The target is a putative site-specific integrase-resolvase from Haloechinothrix halophila.

Target sequence: MSALLDDHGRLTKDEIESLPRVLTPSEFARLFGVGKSTVYDAIGTGRLPIEPIRIGNRWMFPTLPVIRLLGYEADRAAAEEGR

Starting minibinder sequence: MSVEEEAERFVEELMRREKGGELLSEEDKQSIIWAAYLFFMDLSRNPSRRARRRARRRIRAVFRRRVRRAARRRAQ

Predicted complex (target, then binder):
Amino acid sequence: MSALLDDHGRLTKDEIESLPRVLTPSEFARLFGVGKSTVYDAIGTGRLPIEPIRIGNRWMFPTLPVIRLLGYEADRAAAEEGR
Amino acid sequence: MSVEEEAERFVEELMRREKGGELLSEEDKQSIIWAAYLFFMDLSRNPSRRARRRARRRIRAVFRRRVRRAARRRAQ
Repeated sequence: MSALLDDHGRLTKDEIESLPRVLTPSEFARLFGVGKSTVYDAIGTGRLPIEPIRIGNRWMFPTLPVIRLLGYEADRAAAEEGR
Repeated sequence: MSVEEEAERFVEELMRREKGGELLSEEDKQSIIWAAYLFFMDLSRNPSRRARRRARRRIRAVFRRRVRRAARRRAQ
């Protein structure tokens, strides 16, 4: 899944459809193609393109806004409405 | 120059230089700047020519995907 990000940062439709509904900071970093420490630093400064959500003691990122930020089509949200 | 200023400048240059920038909404522009900001933050932690090329390439990819999406919405 994440191997394609190293070449052109491109995700296939199948890869998008298989993403979990929320991302851990590690998953967010891998999807964006940045270091995990960069993501944690951004959380600490509040300078994030997507507002993280708190689930228990963990920060999580909603997947759909992340995909939309990267410029992918958002049709997946309509198809996933039943979840 | 701050990472924020670098990101804004790079994206503004993309908007001028690359085809289709005129199709992008203000929301599109701000989204690309936010992506660029994160990529440049990452670059600043371990700077190299290879890392800089990768960051710029990724920002262009985001830009082009949003342009393609915008163009699709207008082609009716």

All structures and outcomes described here are model predictions, and none has been tested by experiment.

What does R66M, in the binder's third helix, do to the starting design? It is predicted to leave binding about the same. Arg66 hydrogen-bonds to the backbone of the target's Arg68 and Leu69, whereas Met66 rests against Leu69 and Gly71. Nonpolar contact may make up for the lost hydrogen bonds, but the trade offers no clear advantage and is not kept.

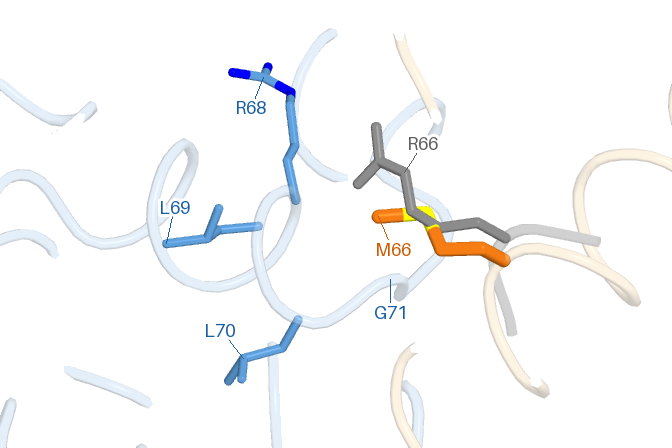
R66M is shown with the old side chain in gray, the new one in orange, and the target's Arg68, Leu69, Leu70 and Gly71 in blue. The close-ups each come from a single predicted structure, whose polar contacts are dashed; only those that persist from model to model count as bonds in the text.

How does A35S, in the second helix, fare? By the model, this mutant is about as likely to bind as the starting design. Ala35 only grazes the target's Phe32, while serine sits against that ring and hydrogen-bonds to the backbone of target Leu69. The binder's Arg66 loses its own bond to Leu69, so the changes may cancel. Alanine stays.

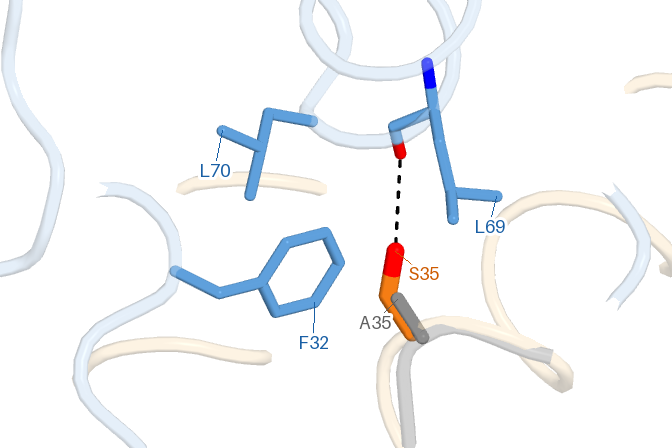
A35S is shown with the target's Phe32, Leu69 and Leu70.

What follows from R45H, farther along the second helix? Predicted binding hardly changes. Arg45 lies against the target's Ser37 and Thr38, with a hydrogen bond to Ser37 and a salt bridge to Asp41. The shorter histidine hydrogen-bonds to Thr38 and Asp41 instead. This polar patch seems to accept either arrangement, and arginine is retained.

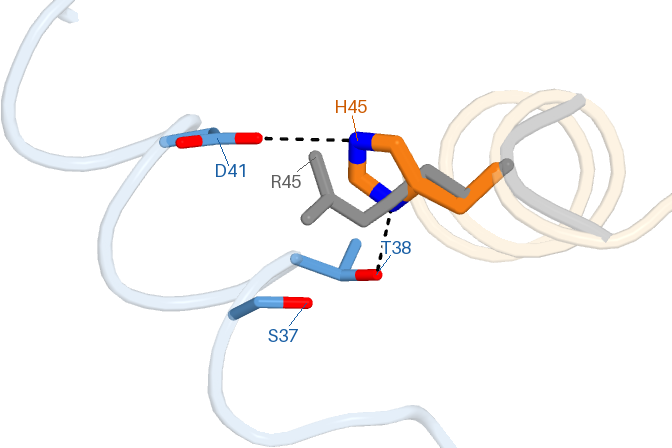
R45H appears beside the target's Ser37, Thr38 and Asp41.

Does adding a hydroxyl to the third helix with A61S matter? The mutant is expected to bind much as the starting design does. Ala61 has only a glancing contact with the target's His8, and serine finds no lasting partner, which suggests that neither contributes much. The mutation is set aside.

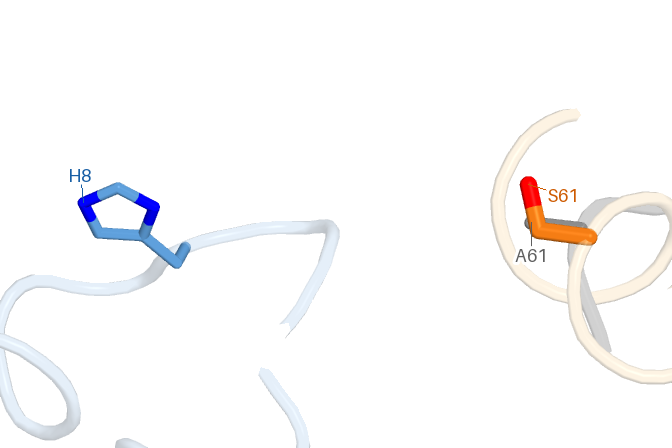
A61S is drawn with the target's His8.

What is the effect of V62F, at the next position? It is predicted to weaken binding. Val62 sits against the target's Leu70, and phenylalanine reaches Leu69 as well. However, the binder's Arg58 and Arg69 lose hydrogen bonds to the backbone of target Leu5 and Tyr72, respectively, and its Arg65 loses contact with Gly71. The ring may be too bulky to let the rest of the helix settle, so valine remains.

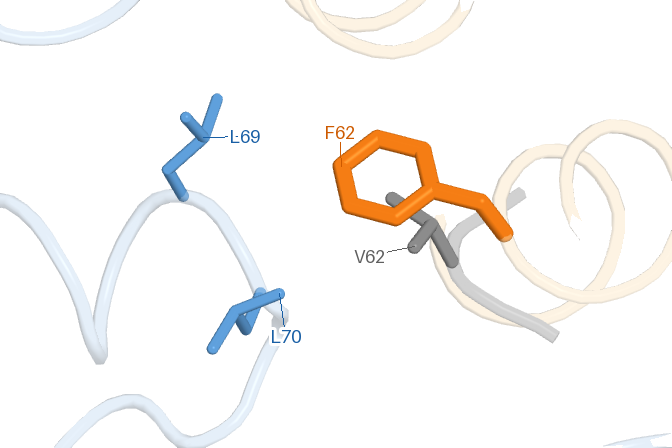
V62F is shown with the target's Leu69 and Leu70.

How does the design respond to R58Q, also in the third helix? The model finds it about equally likely to bind. Arg58 hydrogen-bonds to the backbone of the target's Leu5 and Gly33, while glutamine merely brushes Phe32 and Gly33. Those bonds apparently add little, perhaps because water can satisfy the same groups. The starting design is still the best design so far.

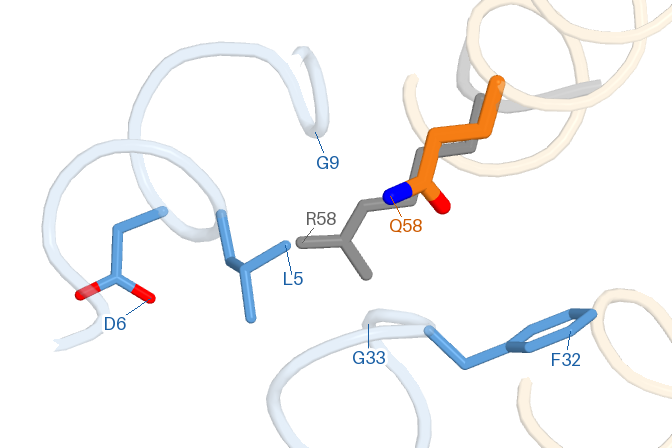
R58Q appears with the target's Leu5, Asp6, Gly9, Phe32 and Gly33.

What about R57Y, one residue earlier? No real change in binding is predicted. Arg57 skims the target loop at Asp6, Asp7 and His8, and tyrosine makes firmer contact with His8. A ring at this apparently peripheral spot seems to be worth little, and it is not adopted.

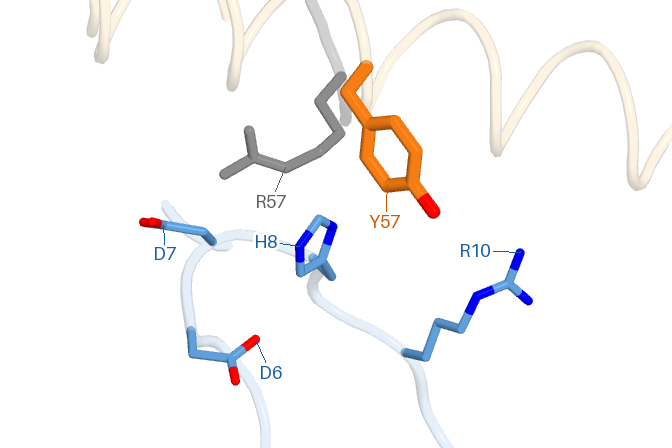
R57Y is drawn with the target's Asp6, Asp7, His8 and Arg10.

What happens when E4A removes a charge from the first helix? The mutant is expected to be neither a stronger nor a weaker binder. Glu4 forms a salt bridge with the target's Arg47, which alanine can scarcely reach. Salt bridges open to water often contribute little, which may be the case here. Glu4 is left in place.

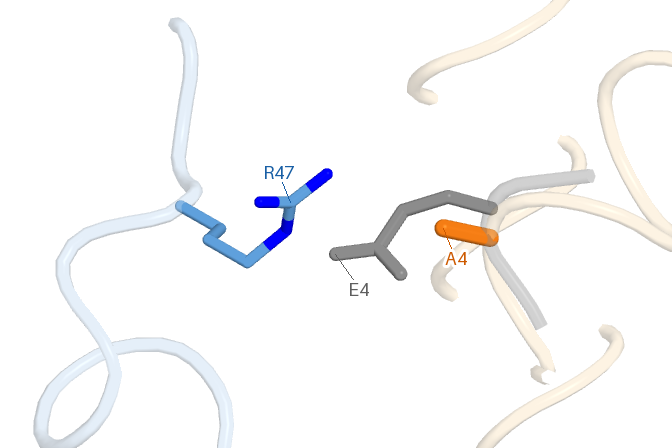
E4A is shown with the target's Arg47.

How does R45M, in the second helix, compare with the starting design? Binding is predicted to be about level. Methionine preserves the contact with the target's Ser37 and Thr38 but gives up the hydrogen bond to Ser37 and the salt bridge to Asp41. Together with the histidine mutant, this suggests that position 45 does not need a positive charge. The mutation is not carried forward.

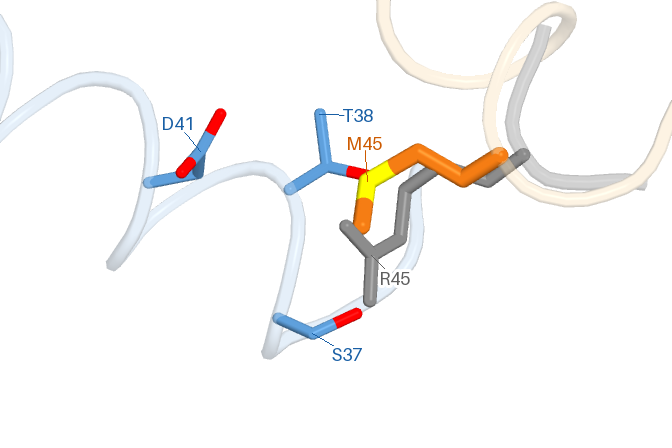
R45M appears beside the target's Ser37, Thr38 and Asp41.

What does D42P do, one turn earlier in that helix? It is predicted to impair binding. Asp42 lies against the target's Val34 and Thr38 and hydrogen-bonds to Thr38 and the backbone of Gly35, whereas proline retains only the Val34 contact. Other contacts rearrange too, with the binder's Trp34 leaving target Arg47 and Leu48. The cause could be the missing hydrogen bonds, proline's tendency to distort a helix, or both. Aspartate stays.

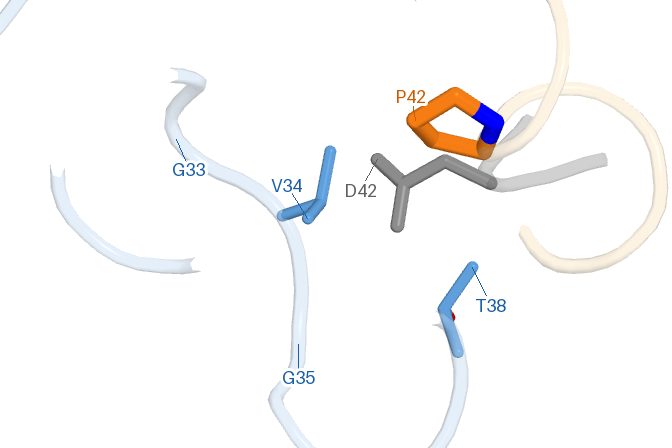
D42P is drawn with the target's Gly33, Val34, Gly35 and Thr38.

What comes of R58F, in the third helix? This mutation is predicted to strengthen binding. In place of arginine's backbone hydrogen bonds, Phe58 nestles among the target's Leu5, His8, Gly9, Phe32 and Leu70, and the binder's Arg54 gains a salt bridge to target Asp7. Since glutamine here makes no clear difference, the benefit probably comes from fitting a ring into a largely nonpolar hollow, rather than from removing arginine. The mutant becomes the best design so far.

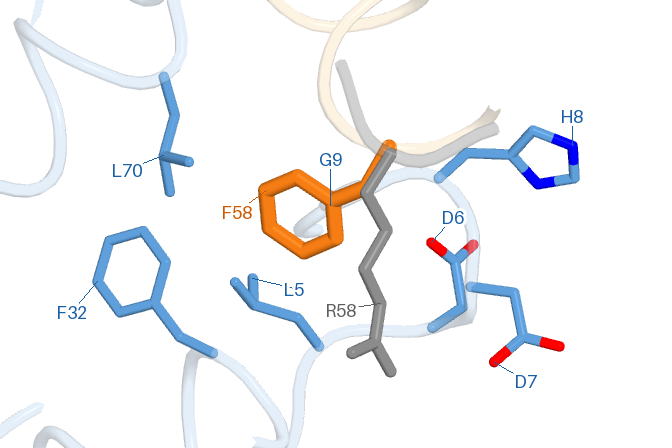
R58F is shown among target residues including Leu5, His8, Gly9, Phe32 and Leu70.

With Phe58 in place, how does F39R in the second helix fare? By the model, the mutant is more likely to bind. Phe39 rests on the target's Phe32 and Val34, while arginine lies along Gly33 and hydrogen-bonds to the backbone of Phe32. A backbone carbonyl needs a hydrogen-bond donor, which a phenyl ring lacks, so arginine may suit this edge of the nonpolar patch better. F39R joins R58F in the best design so far.

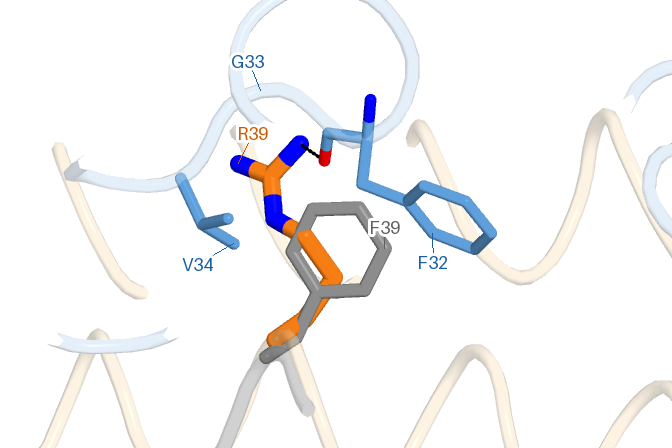
F39R appears with the target's Phe32, Gly33 and Val34.

What does a larger side chain in the second helix, A35L, do to this design? Expected binding stays much the same. Alanine lightly touches the target's Phe32 and Leu69, and leucine makes fuller contact with Phe32. As with serine earlier, closer contact from position 35 brings no clear benefit, so Ala35 is retained.

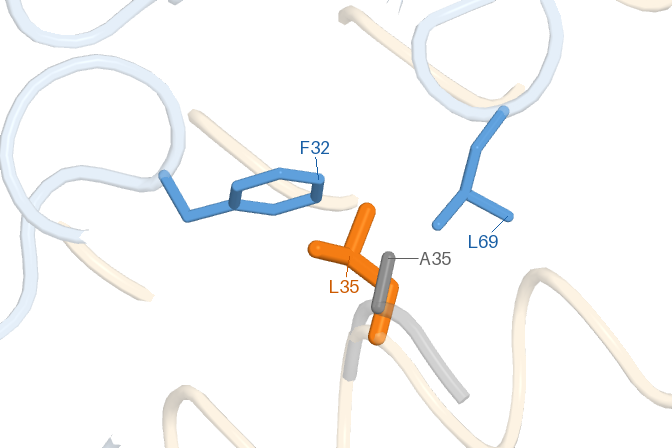
A35L is drawn with the target's Phe32 and Leu69.

What if F58R restores the original third-helix residue while Arg39 remains? The mutant is expected to be a far weaker binder than the best design so far. Phe58 contacts the target's Gly9, Phe32 and Leu70, but the restored arginine only skirts Phe32 and Gly33, without its earlier hydrogen bonds. The binder's Leu38 and Arg39 also lose contact with target Thr38 and Gly33, respectively. The ring may therefore help seat the second helix as well, and Phe58 is kept.

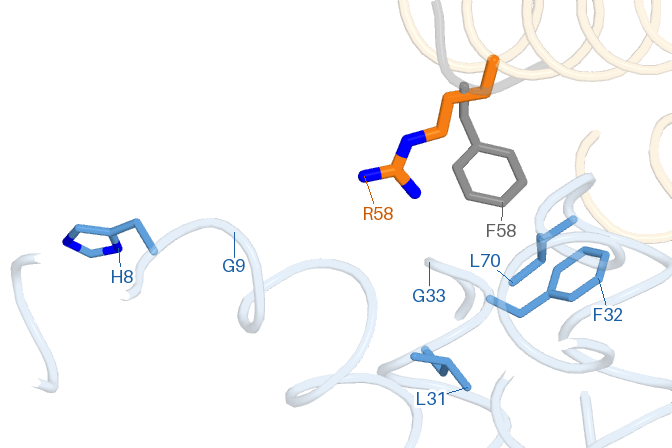
F58R is shown among target residues including Gly9, Phe32, Gly33 and Leu70.

How does W34P, in the second helix, turn out? It is predicted to improve binding. Trp34 spreads across the target's Arg47, Leu48 and Pro49, whereas proline touches only Pro49. Meanwhile the binder's Leu38 gains contact with Pro49, and its Arg66 and Arg69 with target Gly71. Removing the bulky ring, or reshaping the helix locally, may let the binder settle differently, though the contacts do not establish the cause. W34P is carried forward with F39R and R58F.

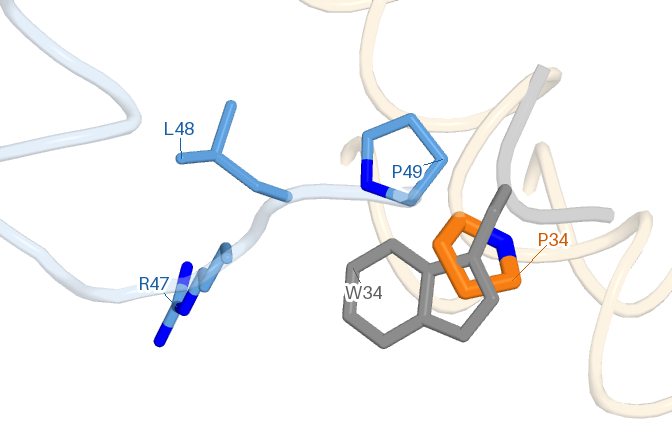
W34P appears beside the target's Arg47, Leu48 and Pro49.

Does V62I, in the third helix, make a difference? By the model, it is about as likely to bind as the best design so far. Isoleucine rests on the target's Leu70 just as valine does, although the binder's Phe58 loses its contact with that leucine. The site seems to tolerate an extra carbon more readily than the ring tried earlier. Val62 remains.

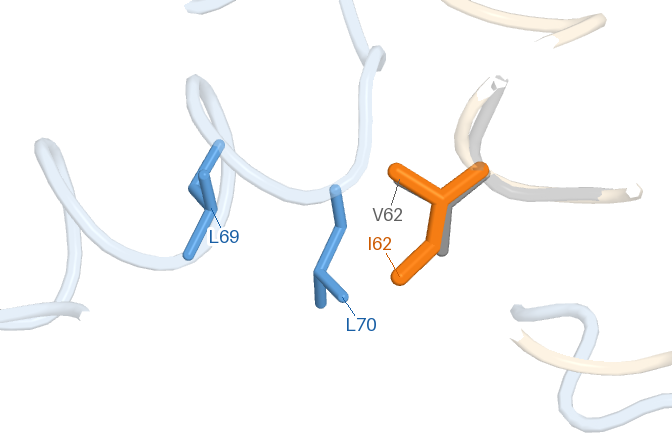
V62I is drawn with the target's Leu69 and Leu70.

What is the result of R65Q, one turn farther on? It is predicted to weaken binding greatly. Arg65 hydrogen-bonds to the backbone of the target's Leu70 and lies across Gly71 and Tyr72, while glutamine holds on to Gly71 alone. The binder's Arg69 also comes close to the like-charged target Arg68, and its Leu38, Arg45 and Phe58 lose contacts elsewhere. Arginine's reach and charge probably suit the free carbonyls at the end of this target helix, helping to position the whole binder. The mutation is not kept.

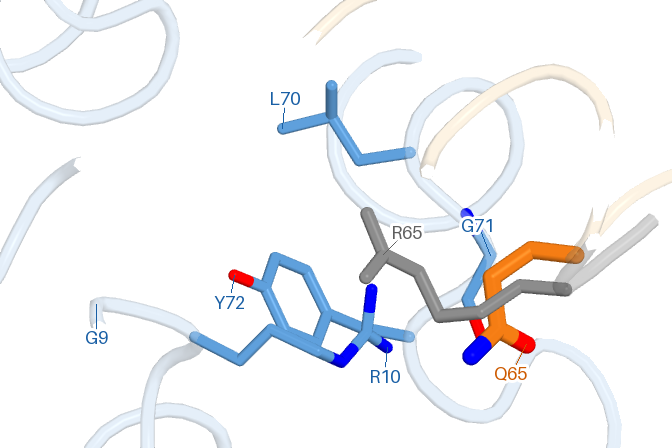
R65Q is shown with the target's Gly9, Arg10, Leu70, Gly71 and Tyr72.

The best design overall carries W34P, F39R and R58F, and it is expected to be a far stronger binder than the starting design, with a confidently predicted interface.

Final sequence: MSVEEEAERFVEELMRREKGGELLSEEDKQSIIPAAYLRFMDLSRNPSRRARRRARRFIRAVFRRRVRRAARRRAQ

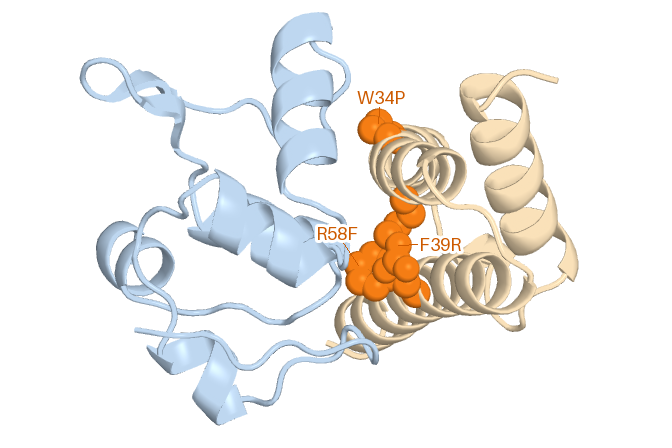
The whole final complex is shown with the target in pale blue, the binder in pale orange, and the side chains changed by W34P, F39R and R58F as orange spheres.

The predictions favor a binder that covers the target's nonpolar surface around Phe32 and Leu70 and hydrogen-bonds to the backbone bordering it. The clearest needs are a nonpolar ring at binder position 58, as phenylalanine provides, and arginine at 65. In the second helix, the model prefers arginine to phenylalanine at 39, proline to tryptophan at 34, and hydrogen-bonding aspartate to proline at 42. The binder's Leu38 sits against target Phe28 and Phe32 and looks important, although no mutant tests it.

Binder positions 4, 35, 45, 57, 61 and 66 tolerate the substitutions tried without a predicted gain, and position 62 accepts a compact branched side chain, valine or isoleucine. The changes to avoid, by the model, are a bulky ring at 62, proline at 42 and, above all, a return to arginine at 58 or a switch to glutamine at 65.